# Side-chain swaps in a minibinder against a sesame LRR domain

Target, a disease resistance R13L4/SHOC-2-like LRR domain-containing protein from Sesamum (possibly one domain of it): MGLQGTIAREIGNLSFLAYLDLSNNSFTGLIPNEIGNLIRLHTLKMYYNKLSGHIPNNIGFLRKLERLSLTGNQLSGTLPLDICQHLPALEYLSLSFNELSGNIPTSISMCAKLKVLSLSYNSFSGCIPMAIGNLTQLQTSI

Starting binder, 65 residues: MAKLKPRIVELDGKTYRIPVLDDETLRKLAEGELKLGPDDVNVATDDPDLIREFIEEEPFPELVE

Backbone model:
Amino acid sequence: MGLQGTIAREIGNLSFLAYLDLSNNSFTGLIPNEIGNLIRLHTLKMYYNKLSGHIPNNIGFLRKLERLSLTGNQLSGTLPLDICQHLPALEYLSLSFNELSGNIPTSISMCAKLKVLSLSYNSFSGCIPMAIGNLTQLQTSI
Amino acid sequence: MAKLKPRIVELDGKTYRIPVLDDETLRKLAEGELKLGPDDVNVATDDPDLIREFIEEEPFPELVE
Repeated sequence: MGLQGTIAREIGNLSFLAYLDLSNNSFTGLIPNEIGNLIRLHTLKMYYNKLSGHIPNNIGFLRKLERLSLTGNQLSGTLPLDICQHLPALEYLSLSFNELSGNIPTSISMCAKLKVLSLSYNSFSGCIPMAIGNLTQLQTSI
Repeated sequence: MAKLKPRIVELDGKTYRIPVLDDETLRKLAEGELKLGPDDVNVATDDPDLIREFIEEEPFPELVE
């Protein structure tokens, strides 16, 4: 079962953090907006918890972020339309098994370094944008 | 739903079947010749460090004997 409770907003005071992995626990409640204060993060993993609410727009302040994994929660709402505009280093984006909705934004193609993309088992509508075909680092062989 | 061709990947003495987007599939997506739904998007490059993370986090890689 692991750790329980909510993620405290004071986590944003740990401005030195480059790596944060709270995955495989029983955390509930919201991802605090203060996560965006951790501007040195290159890895944020909180997969397999019971987190709810939307992905905070402030995640776009994490300009060094290379790995974002939120798979296996109860997250809802839409993807921030400009998430990739602010995350130029992002290589790993895993948001599967949540309750995310709306369309996958065409701006996803701005995550030019993306090598892992997992969006399955959500409530997204429509087709994935054609622009995803321009993410050449998703497949590097044949 | 369009079927993605799996890749066989060996990591730490185990063999996995991993869904991938090959160059032809990516080209077809970019040119509008292929449409995929969101549930088809569960793919990884063959970078060993990222594949290890993907295998640990996602149910899509399939362990093969």

The site spans the target's strands, neighbouring loops and a helical segment. The binder's first helix lies near target G133, its central loop follows target K115 to Y121, and its second helix faces target K45, R67 and Y92. All structures and outcomes here come from computation rather than measurement. Each round modifies the incumbent, the best design so far.

## Round 1

The D23G, A44L and F60A variant should bind about as well as the incumbent, which stays. Binder D23, in the first helix, only grazes the target, and glycine makes no steady contact. In the central loop, L44 gains a backbone hydrogen bond to target K115 and touches L114 and L117. Trimming F60, in the terminal loop, removes contact with target S96, F97, S120 and Y121, so gains and losses may cancel.

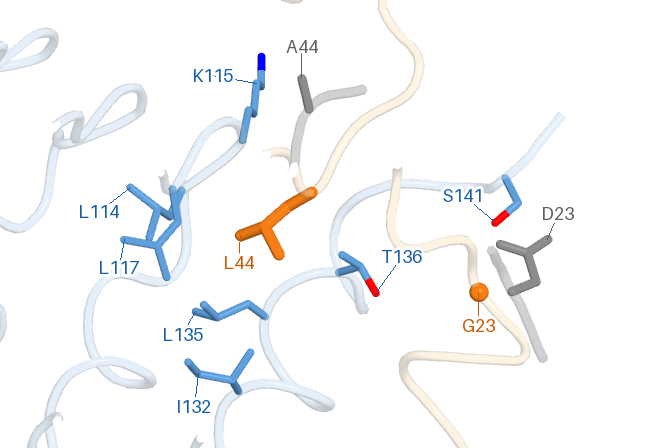
A44L and D23G near target K115, L117 and I132, with old side chains gray, new ones orange and target residues blue. Each close-up shows one of several predicted models, with close polar atoms joined by dashes; the text counts only contacts that most of the models share.

## Round 2

The predicted effect of L26V, E57Y and P59E is to weaken binding. No reliable complex emerges. Previously, first-helix L26 touched target G133 and Q139, and loop residue P59 met F97. Binder E57, in the second helix, formed a salt bridge with target K45 and hydrogen bonds with S69 and Y92. Tyrosine lacks its charge, a plausible cause.

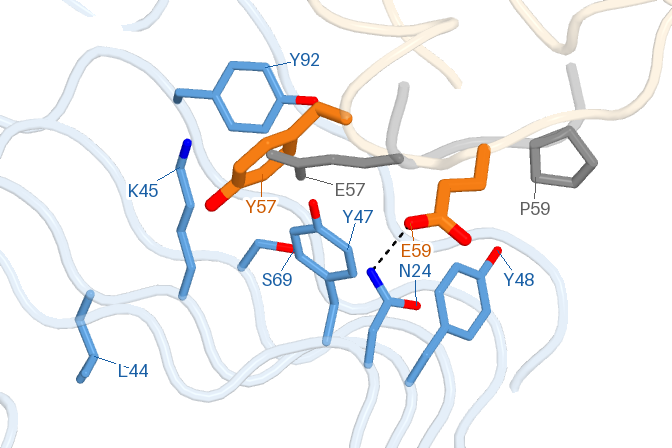
E57Y and P59E near target K45, Y47 and Y92.

## Round 3

If V43T and E53N are applied, binding is expected to fall. The pose becomes uncertain. Binder V43, in the central loop, bonded to target L117 through the backbone, while second-helix E53 formed salt bridges with K45 and R67. Both swaps alter side-chain polarity or charge, and their effects cannot be separated.

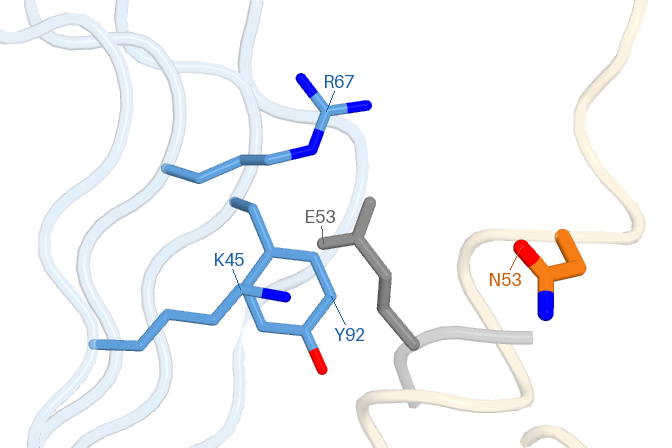
E53N, overlaid on the earlier pose, near target K45, R67 and Y92.

## Round 4

The G32W, V43I and E53L variant should bind less tightly than the incumbent. Its placement is unresolved. Tryptophan adds bulk at a loop glycine skimming target M130, isoleucine enlarges position 43, and leucine cannot form the salt bridges of E53. Any of these could contribute.

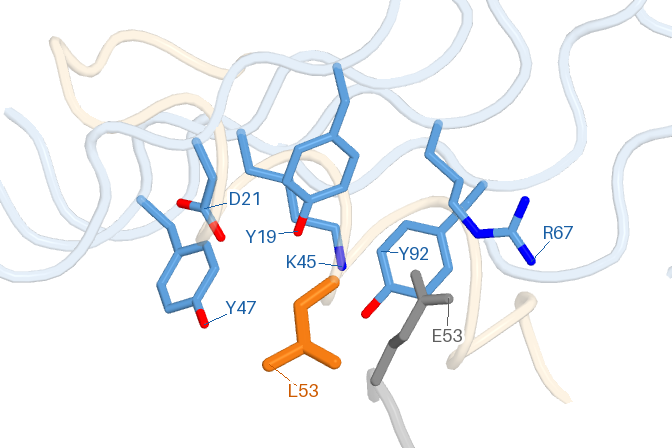
E53L, overlaid on the earlier pose, near target K45, R67 and Y92.

## Round 5

Together, E31T, T45Y and L50E are predicted to weaken binding. No dependable pose remains. First-helix E31 only brushed target M130, but loop residue T45 bonded to the K115 backbone, and second-helix L50 rested against K115 and V116. A bulky ring or a charge may fit poorly there.

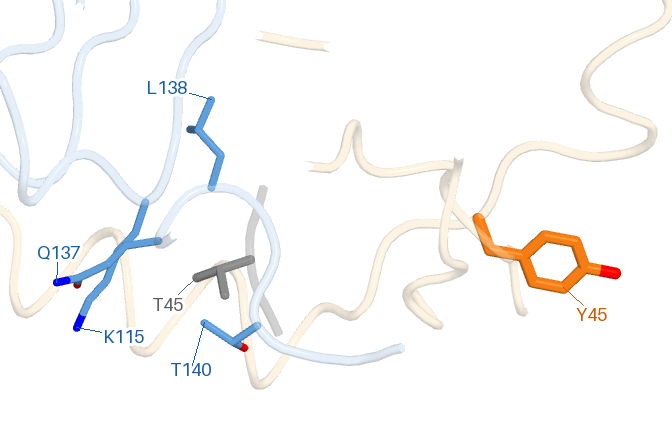
T45Y, overlaid on the earlier pose, near target K115, Q137 and L138.

## Round 6

With L29Q and F54I, predicted binding stays flat, and the incumbent stands. In the first helix, Q29 trades leucine's contact with target I132 and G133 for a hydrogen bond to the I128 backbone. In the second, I54 loses a backbone hydrogen bond to target Y92 but touches its ring position's residue and V116, suggesting that an aromatic side chain is optional here.

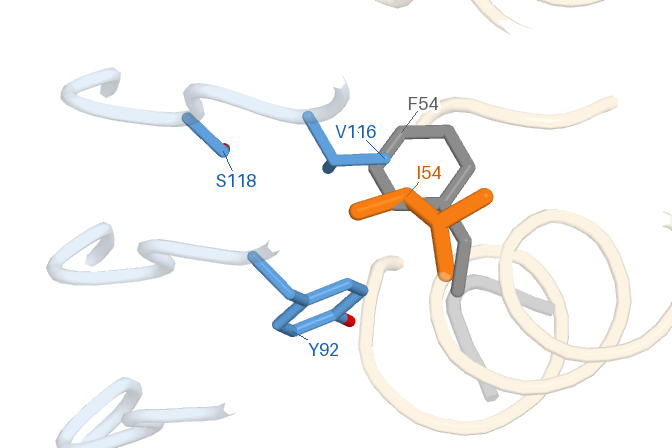
F54I near target Y92, V116 and S118.

## Round 7

The A30K, N42I and F60E variant should bind about as well as the incumbent, and is not kept. First-helix K30 extends contact from target G133 to Q139. In the central loop, I42 turns a marginal contact into packing with target L117 and I132, taking over the L117 backbone bond from V43. E60 loses the ring's contacts, possibly offsetting this.

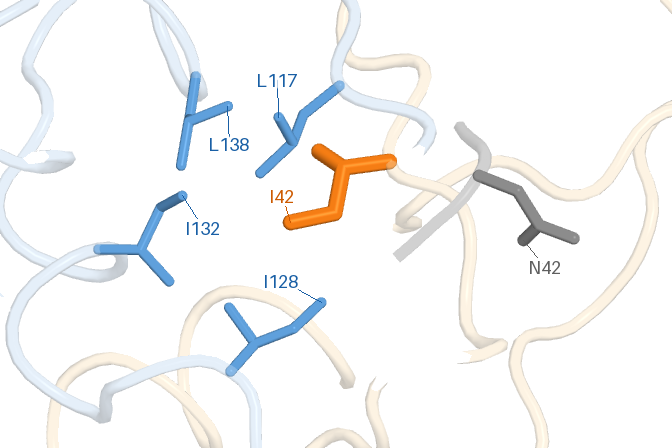
N42I near target L117, I128 and I132.

## Round 8

L36W, V41N and E53L are predicted to leave binding about as it is, so the incumbent stays. The pose shifts. In the central loop, W36 loses its backbone bond to target I128 but reaches I104, L117 and L119, while N41 exchanges hydrophobic contacts for hydrogen bonds to S118 and S120. L53 lies against target K45 and Y92, so the salt bridges appear dispensable in this combination.

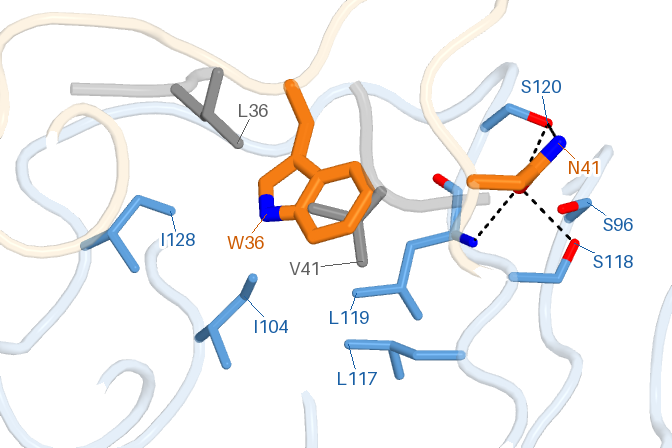
V41N and L36W near target L117, S118, S120 and I128.

## Round 9

If L26E and A30H are applied, binding is expected to drop. The binder cannot be placed reliably. Both first-helix positions faced target G133, where a charge or a larger ring may be hard to accommodate.

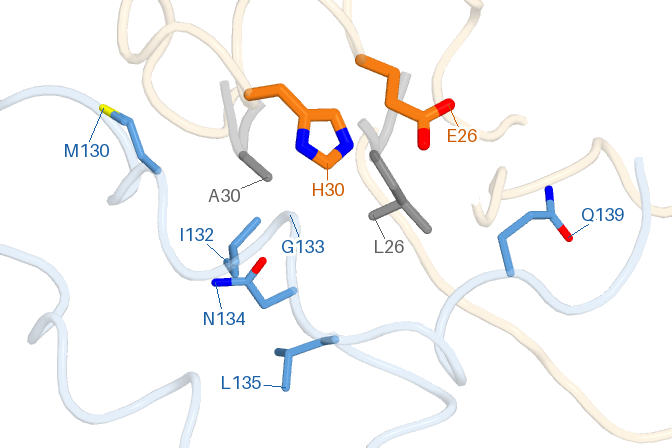
A30H and L26E, overlaid on the earlier pose, near target G133 and Q139.

## Round 10

The A30Q and E53S variant should bind more tightly, and becomes the incumbent. Q30 hydrogen-bonds to the backbone of target G133, which alanine merely touched. S53 replaces the salt bridges with a hydrogen bond to target R67 and keeps the Y92 contacts. Binder L50 now also reaches R67, perhaps because serine leaves room. The credit cannot be divided between the swaps.

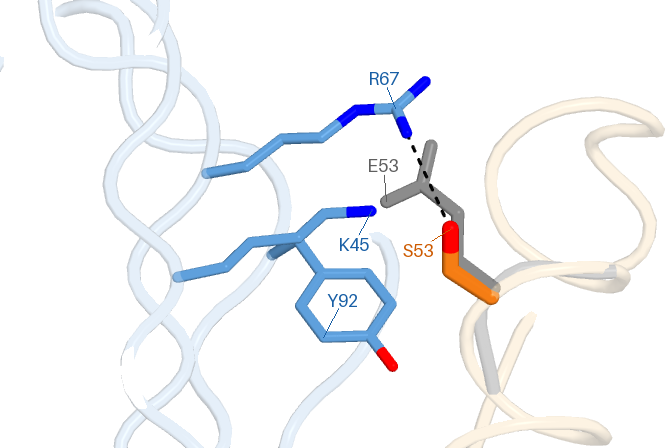
E53S near target K45, R67 and Y92.

## Round 11

The predicted effect of L11I and A44E is to weaken binding greatly. No trustworthy pose results. Binder L11, in the first strand, had no steady target contact, while A44 lay against target V116. Placing a charge beside that nonpolar residue may be costly in this setting.

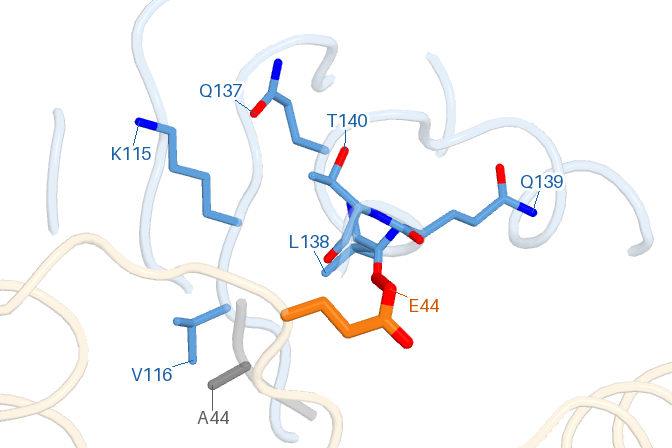
A44E near target K115, V116 and Q137.

## Round 12

With L21K, E57A and F60E, predicted binding falls sharply. The complex is poorly defined. Second-strand L21 had touched target L138 and bonded to the T140 backbone, and alanine removes the E57 carboxylate from K45, S69 and Y92. Since F60E was tolerated in round 7, the other swaps are likelier causes.

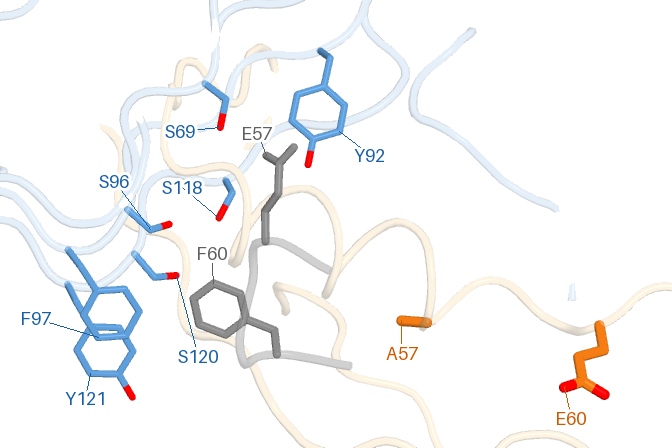
E57A and F60E, overlaid on the earlier pose, near target S69, Y92 and F97.

## Round 13

The A44E and V64I variant should bind far less tightly than the incumbent. Again the pose is uncertain. Binder V64, near the C terminus, had no steady target contact, so suspicion falls on the glutamate replacing alanine beside target V116.

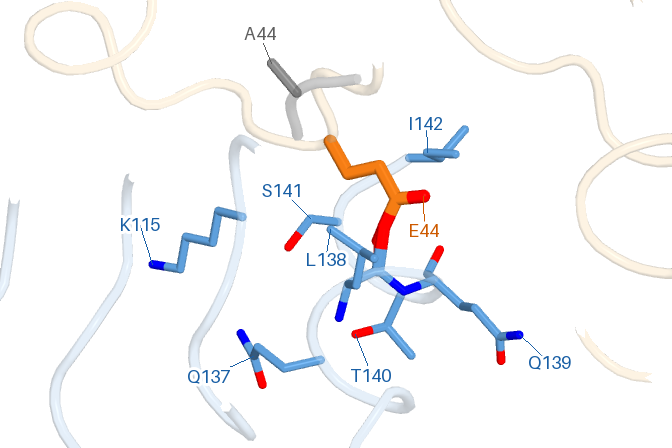
A44E near target K115, Q137 and L138.

## Round 14

L34E, N42L and A44E are predicted to strengthen binding, and all enter the incumbent. Loop residue E34, where leucine made no steady contact, just reaches target M130. L42 replaces asparagine's glancing contacts with packing and a backbone bond to target L117. E44 bonds to the K115 backbone, and binder V43 takes over V116. This rearrangement may explain why A44E is accommodated here, unlike in rounds 11 and 13.

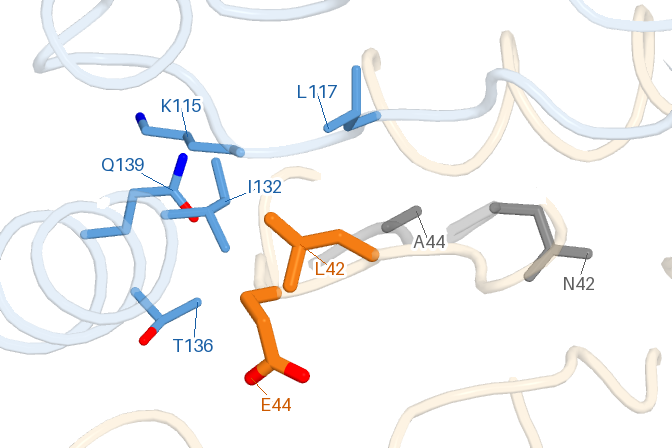
N42L and A44E near target K115, L117 and I132.

## Round 15

If Q30P and E57K are applied, binding is expected to fall steeply. No convincing pose survives. Proline may distort the first helix where Q30 now meets target Q137, and K57 puts a positive charge where glutamate paired with target K45.

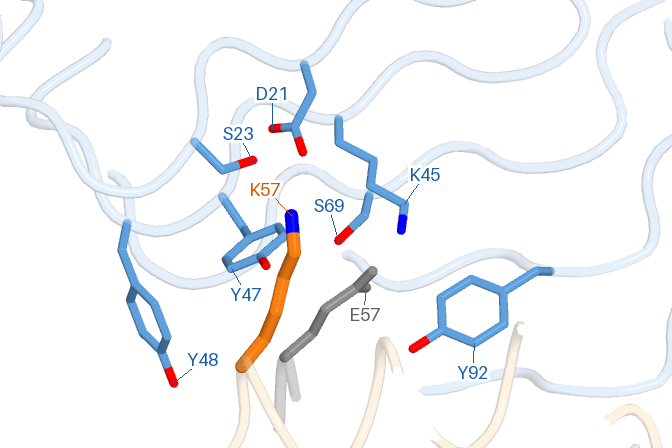
E57K, overlaid on the earlier pose, near target K45, S69 and Y92.

## Round 16

The L29T and G32F variant should bind far less tightly than the incumbent. Its position is unresolved. Binder L29 only skimmed target I132 and G133, and G32 grazed M130, so lost contacts explain little. Threonine's low helix propensity or the loss of glycine's flexibility might disturb the binder itself.

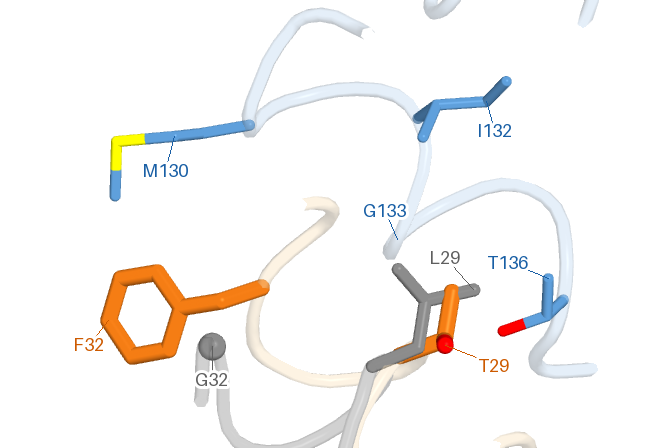
L29T and G32F near target M130, I132 and G133.

## Round 17

L4Y and E10T are predicted to strengthen binding, and both are carried forward. Neither first-strand position contacts the target steadily before or after, and binder L26 loses touch with target T136. The contacts do not explain the gain.

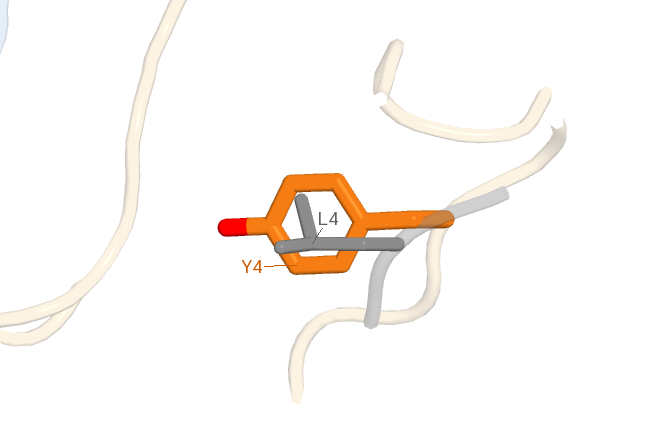
L4Y, with no target residue close enough to be drawn.

## Round 18

With L26F, E57V and E58H, predicted binding drops sharply. The binder has no reliable placement. L26 only brushed target L135 and L138, but valine removes the E57 carboxylate, and histidine replaces loop residue E58, which hydrogen-bonded to target T71, S94, S96 and S118. Disrupting these adjacent polar networks is the likeliest cause.

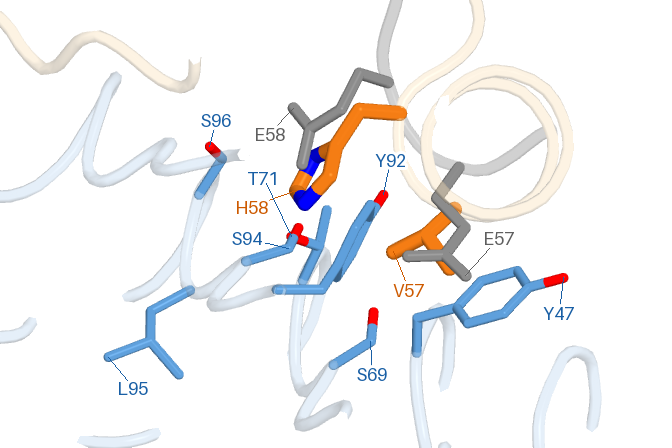
E57V and E58H, overlaid on the earlier pose, near target S69, T71, Y92 and S94.

## Round 19

The L36I and S53E variant should bind less tightly than the incumbent, which stays. I36 keeps leucine's packing and backbone bond with target I128. E53 restores salt bridges to target K45 and R67 in place of serine's hydrogen bond, by now to K45. Together with round 10, this suggests that serine suits the position better, although neither swap is isolated.

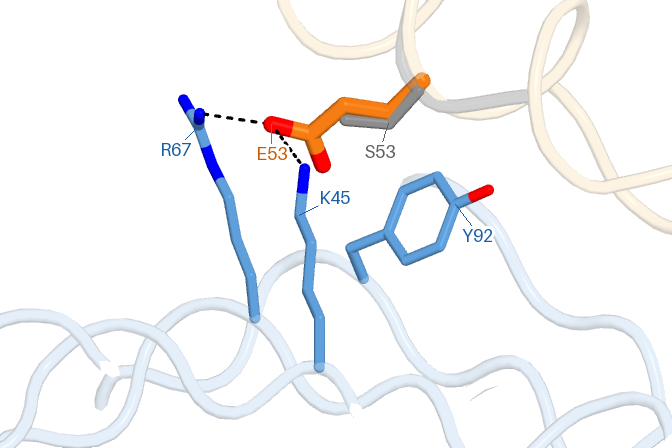
S53E near target K45, R67 and Y92.

## Final design and what the target favors

The best design, from round 17, carries L4Y, E10T, A30Q, L34E, N42L, A44E and E53S. Its modelled interface is confident, and it is predicted to bind far better than the start.

Final binder: MAKYKPRIVTLDGKTYRIPVLDDETLRKLQEGEEKLGPDDVLVETDDPDLIRSFIEEEPFPELVE

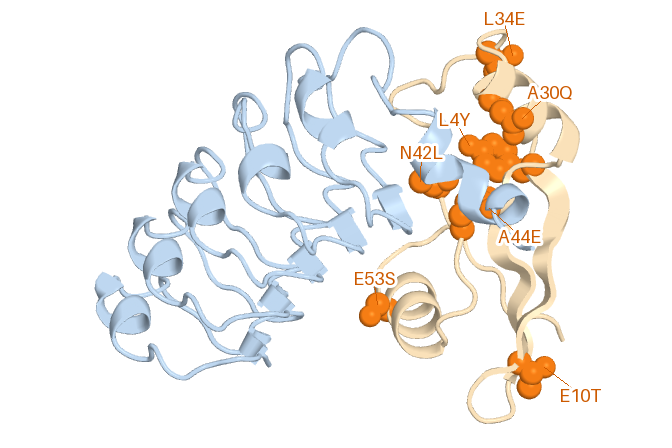
The final complex, with the target pale blue, the binder pale orange and changed side chains as orange spheres.

The predictions favor a central loop that pairs its backbone with target K115, L117 and I128, with hydrophobic binder residues at 36, 42 and 43. Glutamate at 44 is favored only alongside L34E and N42L. On the target's polar face, they favor E57 against K45, S69 and Y92, E58 among the threonine and serine hydroxyls, leucine at 50 and a small polar serine at 53. Glutamine suits position 30, beside the target's helical segment, while the rings at 54 and 60 appear replaceable.

The predictions argue against replacing E57, L26 or V43 and against aromatic residues at 32. Every such variant fared worse, although each carried other swaps that may share the blame.